The target was a two-component response regulator from Cytophaga hutchinsonii, possibly a single domain of it: MADTRKIDSVLLIDDDDIVNFLNTTIIRMTHRVEEIQSVTSGNAAINKLNELYAAGRWPSIICIDINMPGINGWELIDLFKQHFQPMKNKSIVCLLSSSLDPRDQAKAEASDWVDYYVSKPLTANALNNLYNKVLN

The starting design was a 71-residue minibinder: NDSSEDEDEEEYEEDLAYLEEAISFLESLIQQYKDLRAEEDPDEERLAKLRRNIMLAAKAIVDMAEEIDSQ

Modelled complex:
Amino acid sequence: MADTRKIDSVLLIDDDDIVNFLNTTIIRMTHRVEEIQSVTSGNAAINKLNELYAAGRWPSIICIDINMPGINGWELIDLFKQHFQPMKNKSIVCLLSSSLDPRDQAKAEASDWVDYYVSKPLTANALNNLYNKVLN
Amino acid sequence: NDSSEDEDEEEYEEDLAYLEEAISFLESLIQQYKDLRAEEDPDEERLAKLRRNIMLAAKAIVDMAEEIDSQ
């Protein structure tokens, strides 16, 4: 339980800067993550992931808000499949929602590209589960 | 004066600073909500988003406080 091993990086994808700030703050308080980056749209997420892929710095954890305007979280997962197939299973992918919807829960359980579906904001308990999945 | 104990105290102070930052942020959201609501014809979508973000910030603050308390 007292695993203190560090996680290299987390990428937060949410159109709301306020949510990205809150999630960043609680992640920092776990003292378990070396680098935290955030973007505010699906297009920015694809651009960031292309940059990280080329640099060999693919994120250990990717947290995605389902309900983004423009490219929503599920559409973003489809883009991951199209553009980053070699990176399948190289990140723990967590979908976030302000209100857990059983239909989204079922979709997340059925997808082999999504590892977790949780409510926002992230909590220390949810983060510890994500960290353990990365390290085990 | 064990260096391990100094690092633990430093982390607690850091965590308190993170909590203070989150509280200040919540206060700013509340002020933004009050200012918007006082406008002559406030945007209802923006009001709802601010109320929702106030709720999310409050939830995060509780979680942060619980983590500090569990140390």

The site was a largely hydrophobic helical surface on the target, including I18, F21, L22, T25, I26 and M29. Around it lay the target's D16, R28 and H31 and the stretch from K120 to A124. Binder helix 1 ran from target H31 to I18, while helix 2 reached from target D16 past P121 to A124 and M29. All structures and binding effects here were computed, not measured.

## Variant 1: K59→W

The model predicted impaired binding for K59→W, on binder helix 2. The lysine had rested against target P121, whereas tryptophan only grazed K120 and P121. Aromatic rings often stack well on proline, but this one apparently could not sit as closely as the flexible lysine chain. K59 stayed.

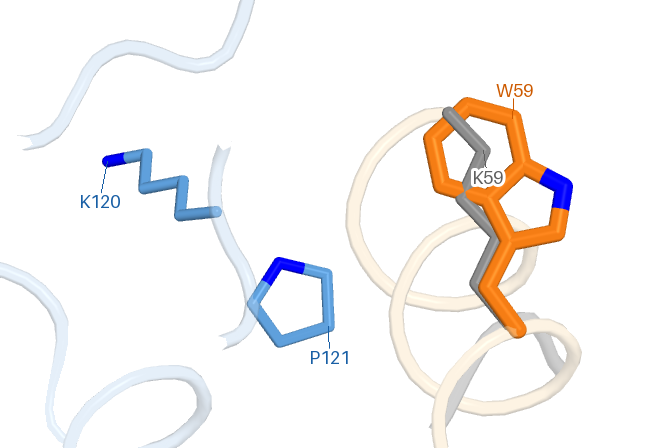
K59→W beside target K120 and P121, with the old side chain in gray, the new one in orange and target residues in blue. Dashes in these pictures mark polar contacts in a single prediction; the text follows the consensus of the predictions, so the two can differ.

## Variant 2: E21→W

With E21→W on helix 1, predicted affinity fell below that of the working design. The glutamate had lain against target F21, and the tryptophan found no lasting contact with the target. A large hydrophobic ring may simply have had nowhere to settle at this edge. E21 was retained.

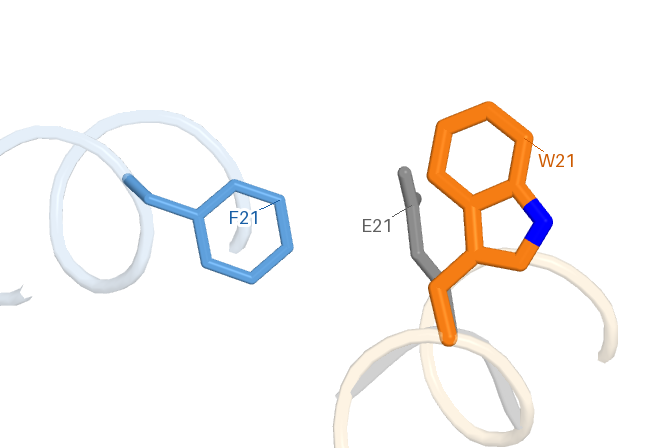
E21→W near target F21.

## Variant 3: A60→S

After A60→S, the modelled complex held about as well as before. Alanine, on helix 2, had lightly brushed target L22 and P121, and serine sat against L22. There seemed to be room for a hydroxyl but no benefit from it, so the working design kept alanine.

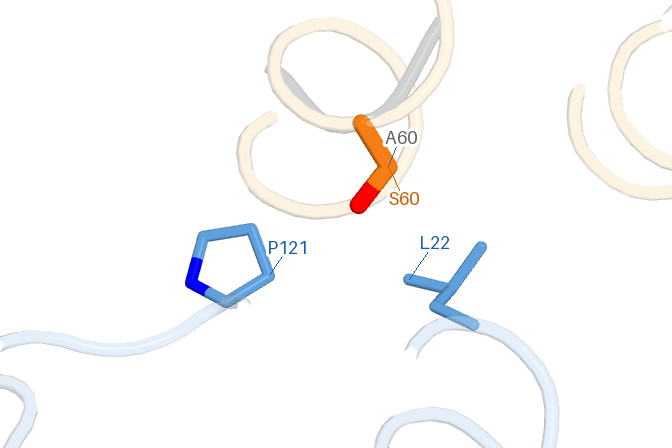
A60→S with target L22 and P121.

## Variant 4: A60→R

Once A60→R was made, the binder was expected to grip more loosely. Arginine reached target L22 and I26 and hydrogen-bonded to the backbone of L22 and L122, while binder E67 picked up target M29. However, binder Y18, A57 and K59 lost their respective contacts with target T25, L22 and P121. Since serine was tolerated, the likely problem was a long, charged side chain displacing its neighbors. It was dropped.

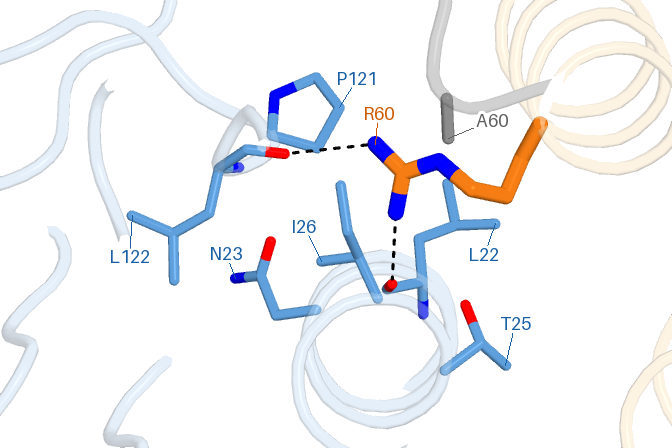
A60→R among target L22, N23, T25, I26, P121 and L122.

## Variant 5: D15→Y

For D15→Y on binder helix 1, the model gave much poorer binding. Aspartate had touched target M29 and H31 and formed a hydrogen bond to H31. Tyrosine kept both contacts but lost the bond, suggesting that bulk could not replace a short, well-placed polar group. The working design was unchanged.

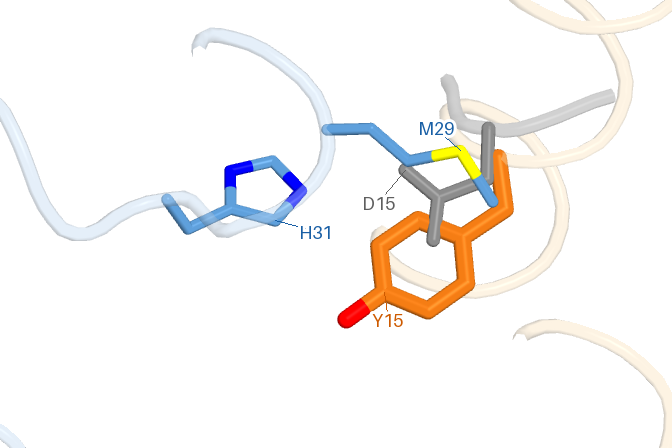
Binder D15→Y with target M29 and H31.

## Variant 6: I68→K

The I68→K variant had lower predicted affinity than the working design. Both side chains, near the end of helix 2, touched target M29, so the contacts alone did not explain the drop. A charge may have been unwelcome beside the methionine. I68 remained.

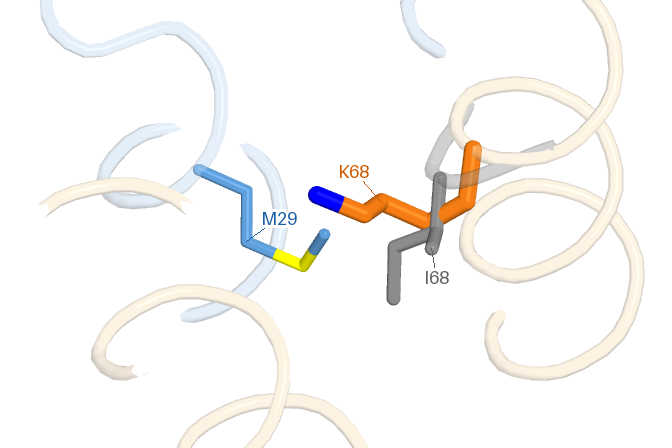
I68→K next to target M29.

## Variant 7: D15→N

Owing to binder D15→N, the modelled complex strengthened. Asparagine kept the hydrogen bond to target H31 and the contact with M29, though it no longer packed against H31. Unlike tyrosine, it preserved the size and hydrogen bonding of aspartate, and a neutral amide probably cost less to shield from water. This became the working design.

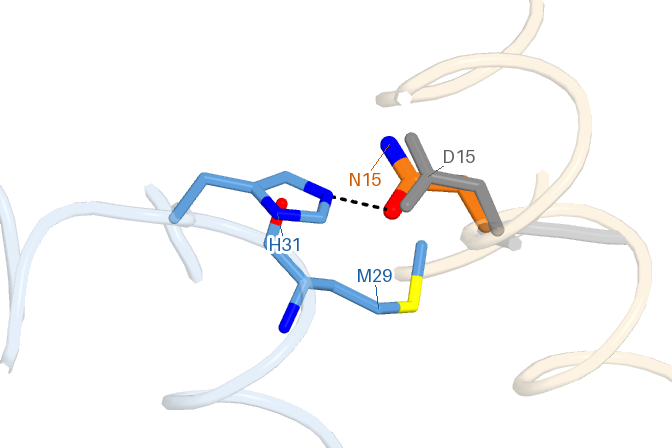
Binder D15→N with target M29 and H31.

## Variant 8: Y18→D

With Y18→D in place, the predicted grip loosened. The tyrosine on helix 1 had covered target T25, R28 and M29. Aspartate still touched T25 and M29, and both it and binder E21 formed salt bridges with R28. Exposed ion pairs compete with water, and these apparently did not repay the loss of a broad aromatic surface. Y18 stayed.

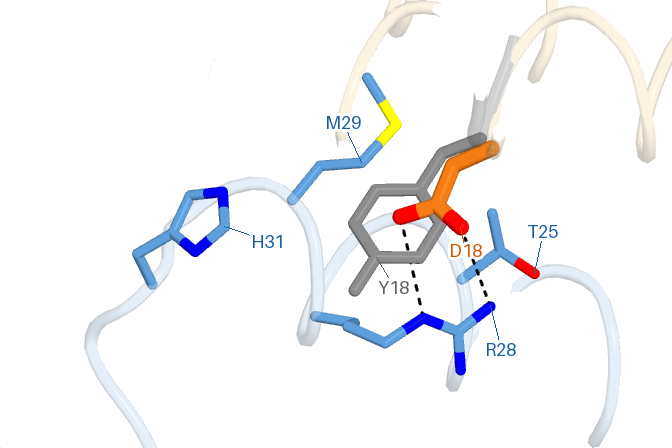
Y18→D with target T25, R28, M29 and H31.

## Variant 9: N53→D

The model's verdict on N53→D was severely impaired binding. The asparagine on helix 2 had hydrogen-bonded to target D16 and leaned on I18. The variant could not be placed on the target with confidence, so its contacts were unknown. A plausible cause was that it replaced a hydrogen-bond donor with a negative charge facing another aspartate. N53 was kept.

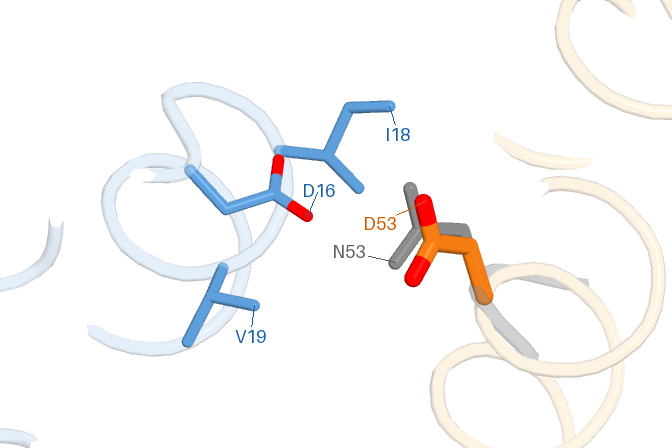
N53→D laid onto the earlier design's pose, with target D16, I18 and V19.

## Variant 10: E11→Y, A60→S, M64→A

Combining E11→Y, A60→S and M64→A lowered predicted affinity. Binder position 11 still touched target H31, and position 60 still touched L22. On helix 2, shortening M64 kept target M29 but gave up T25. Binder Y18 also lost T25, while F25 gained target L22. A60→S had been neutral alone, which cast suspicion on the other mutations without separating them. None was carried forward.

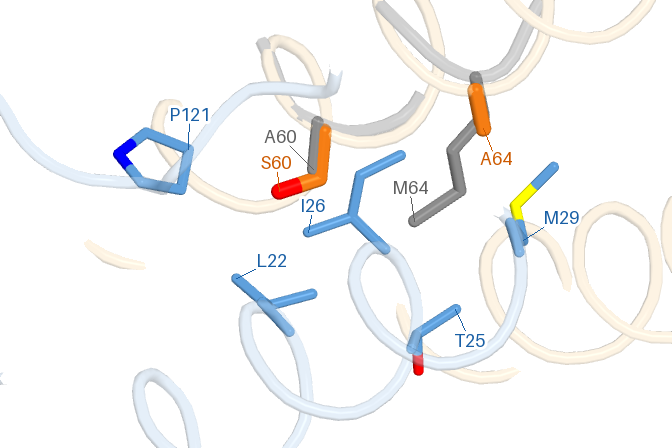
M64→A and A60→S with target L22, T25, I26, M29 and P121.

## Variant 11: E67→M

E67→M made the modelled complex stronger. The glutamate, late in helix 2, had touched only target A124. Methionine added I26, M29 and T30, and binder D63 also gained I26. A flexible, nonpolar chain probably fitted this mostly hydrophobic corner better than a carboxylate could. M67 joined N15 in the working design.

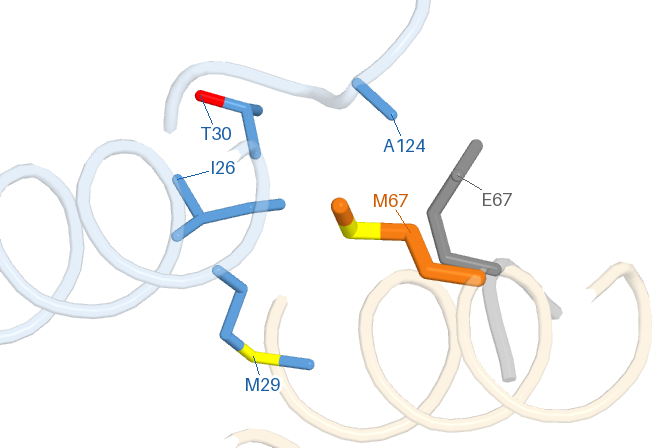
E67→M among target I26, M29, T30 and A124.

## Variant 12: N1→S, L56→F, M64→A

Once N1→S, L56→F and M64→A were made, the expected grip was about as tight as the working design's. Binder position 1 stayed clear of the target. On helix 2, L56 had only skimmed target V19, L22, K120 and P121, whereas phenylalanine settled against V19, S98, K120 and P121. Binder K59 gained target P121, and A60 gained I26.

On the other side of the balance, A64 and Y18 again lost target T25, and binder D63 and M67 lost I26. Gains and losses may have cancelled, and the set was not adopted.

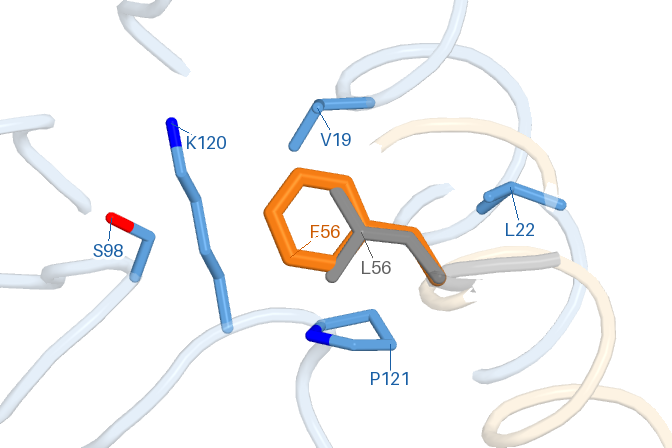
L56→F with target V19, L22, S98, K120 and P121.

## Variant 13: N1→S

For N1→S alone, the model returned essentially unaltered binding. Neither residue at the binder's N-terminus made a steady target contact, which suggested it had also been a bystander in the previous variant. N1 stayed.

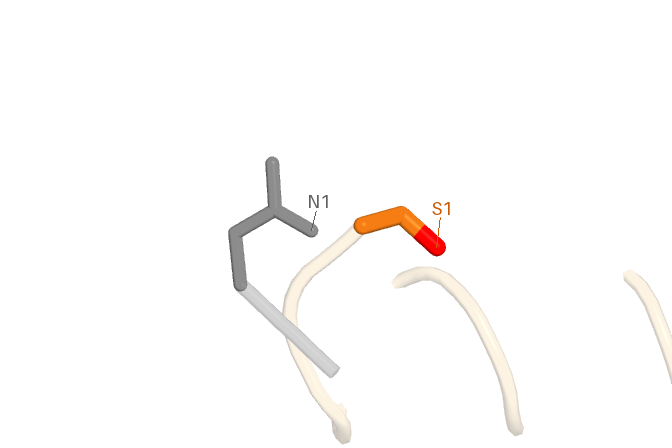
N1→S, with the old binder laid onto the new pose and no target residue close enough to draw.

## Variant 14: E21→R

The E21→R variant roughly matched the working design in predicted affinity. Arginine only brushed target F21, where glutamate had packed against it. Since both the charge reversal and the weaker contact were tolerated, tryptophan's earlier penalty probably owed more to its rigid, hydrophobic bulk than to losing F21. E21 remained.

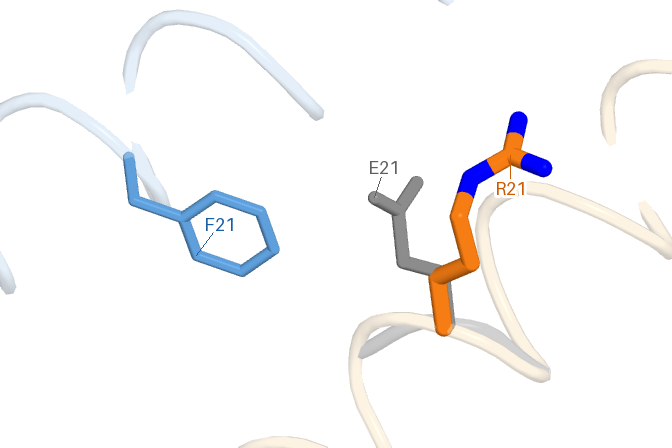
E21→R near target F21.

## Variant 15: E11→D, E14→L, K49→R

With E11→D, E14→L and K49→R, the modelled complex stayed about as stable as before. Both helix 1 positions continued to touch target H31. On helix 2, K49 had scarcely reached target D16, while arginine formed salt bridges with the target's D15 and D16. The new ion pairs brought no net gain in this combination, and it was set aside.

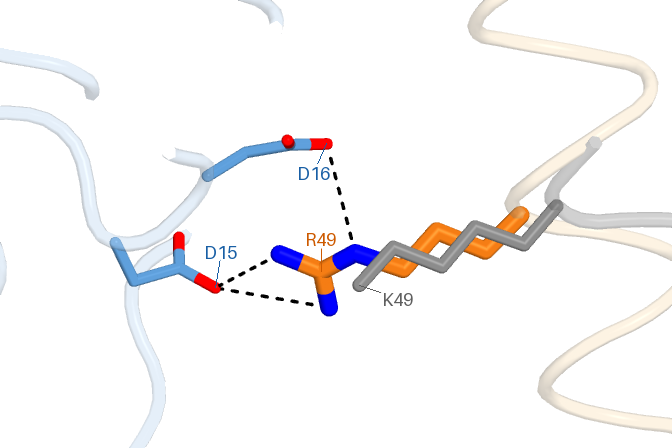
K49→R with the target's D15 and D16.

## Variant 16: F25→L, L56→I, I68→V

After F25→L, L56→I and I68→V, the binder was predicted to grip more tightly. On helix 1, leucine kept the phenylalanine's contacts with target I18 and F21 and added L22. Isoleucine at 56 turned glancing contacts into firm ones with target K120 and P121, and binder K59 and A60 both gained P121. V68 only just reached target M29. These compact side chains may have let the helices seat better, but no mutation was tested alone. All were kept.

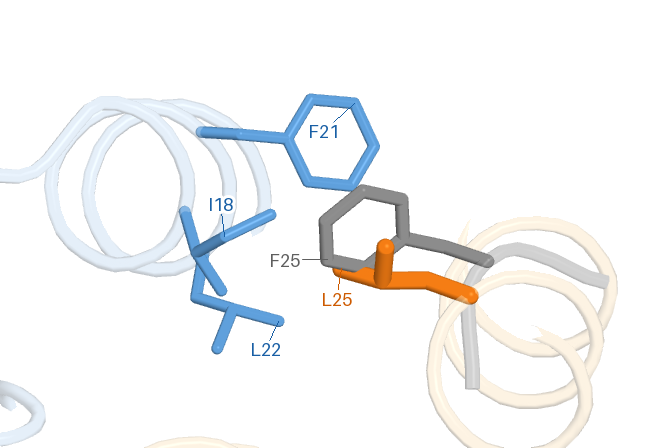
F25→L against target I18, F21 and L22.

## The resulting design

Variant 16 was the best overall, carrying D15→N, F25→L, L56→I, E67→M and I68→V. It had a confidently modelled interface and far better predicted binding than the starting design.

Its sequence was: NDSSEDEDEEEYEENLAYLEEAISLLESLIQQYKDLRAEEDPDEERLAKLRRNIMIAAKAIVDMAEMVDSQ

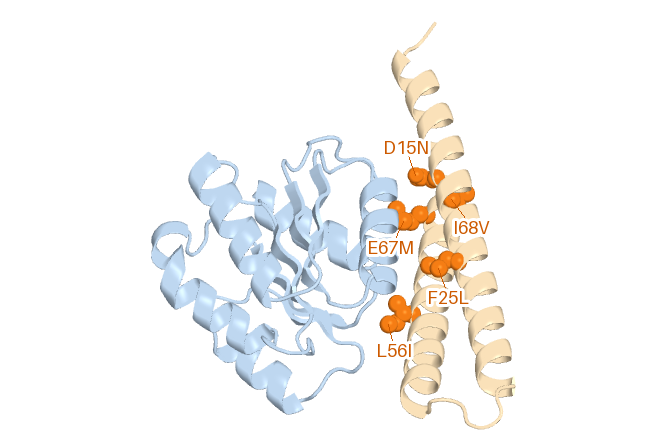
The final complex, with the target in pale blue, the binder in pale orange and side chains that differ from the start as orange spheres.

## What this target wants

The predictions favored fitted nonpolar side chains across the target's helical face. Binder L25 and L29 covered target I18, with L25 also reaching F21 and L22. Aromatic Y18 spanned target T25, R28 and M29, while M64 and M67 gathered around I26 and M29. Along the target's K120–A124 stretch, binder I56, K59 and a small residue at 60 met P121, and D63 hydrogen-bonded to the backbone of A124.

At the edges, the predictions favored neutral amides. Binder N53 bonded to target D16, and N15 bonded to H31 and, in the final model, the backbone of M29. Binder E11 and E14 also flanked H31.

The changes to avoid, by the same predictions, were above all an acid at binder position 53 or tyrosine at 15. Tryptophan at 21 or 59, arginine at 60 and lysine at 68 were also disfavored, as was trading the ring of Y18 for a salt bridge.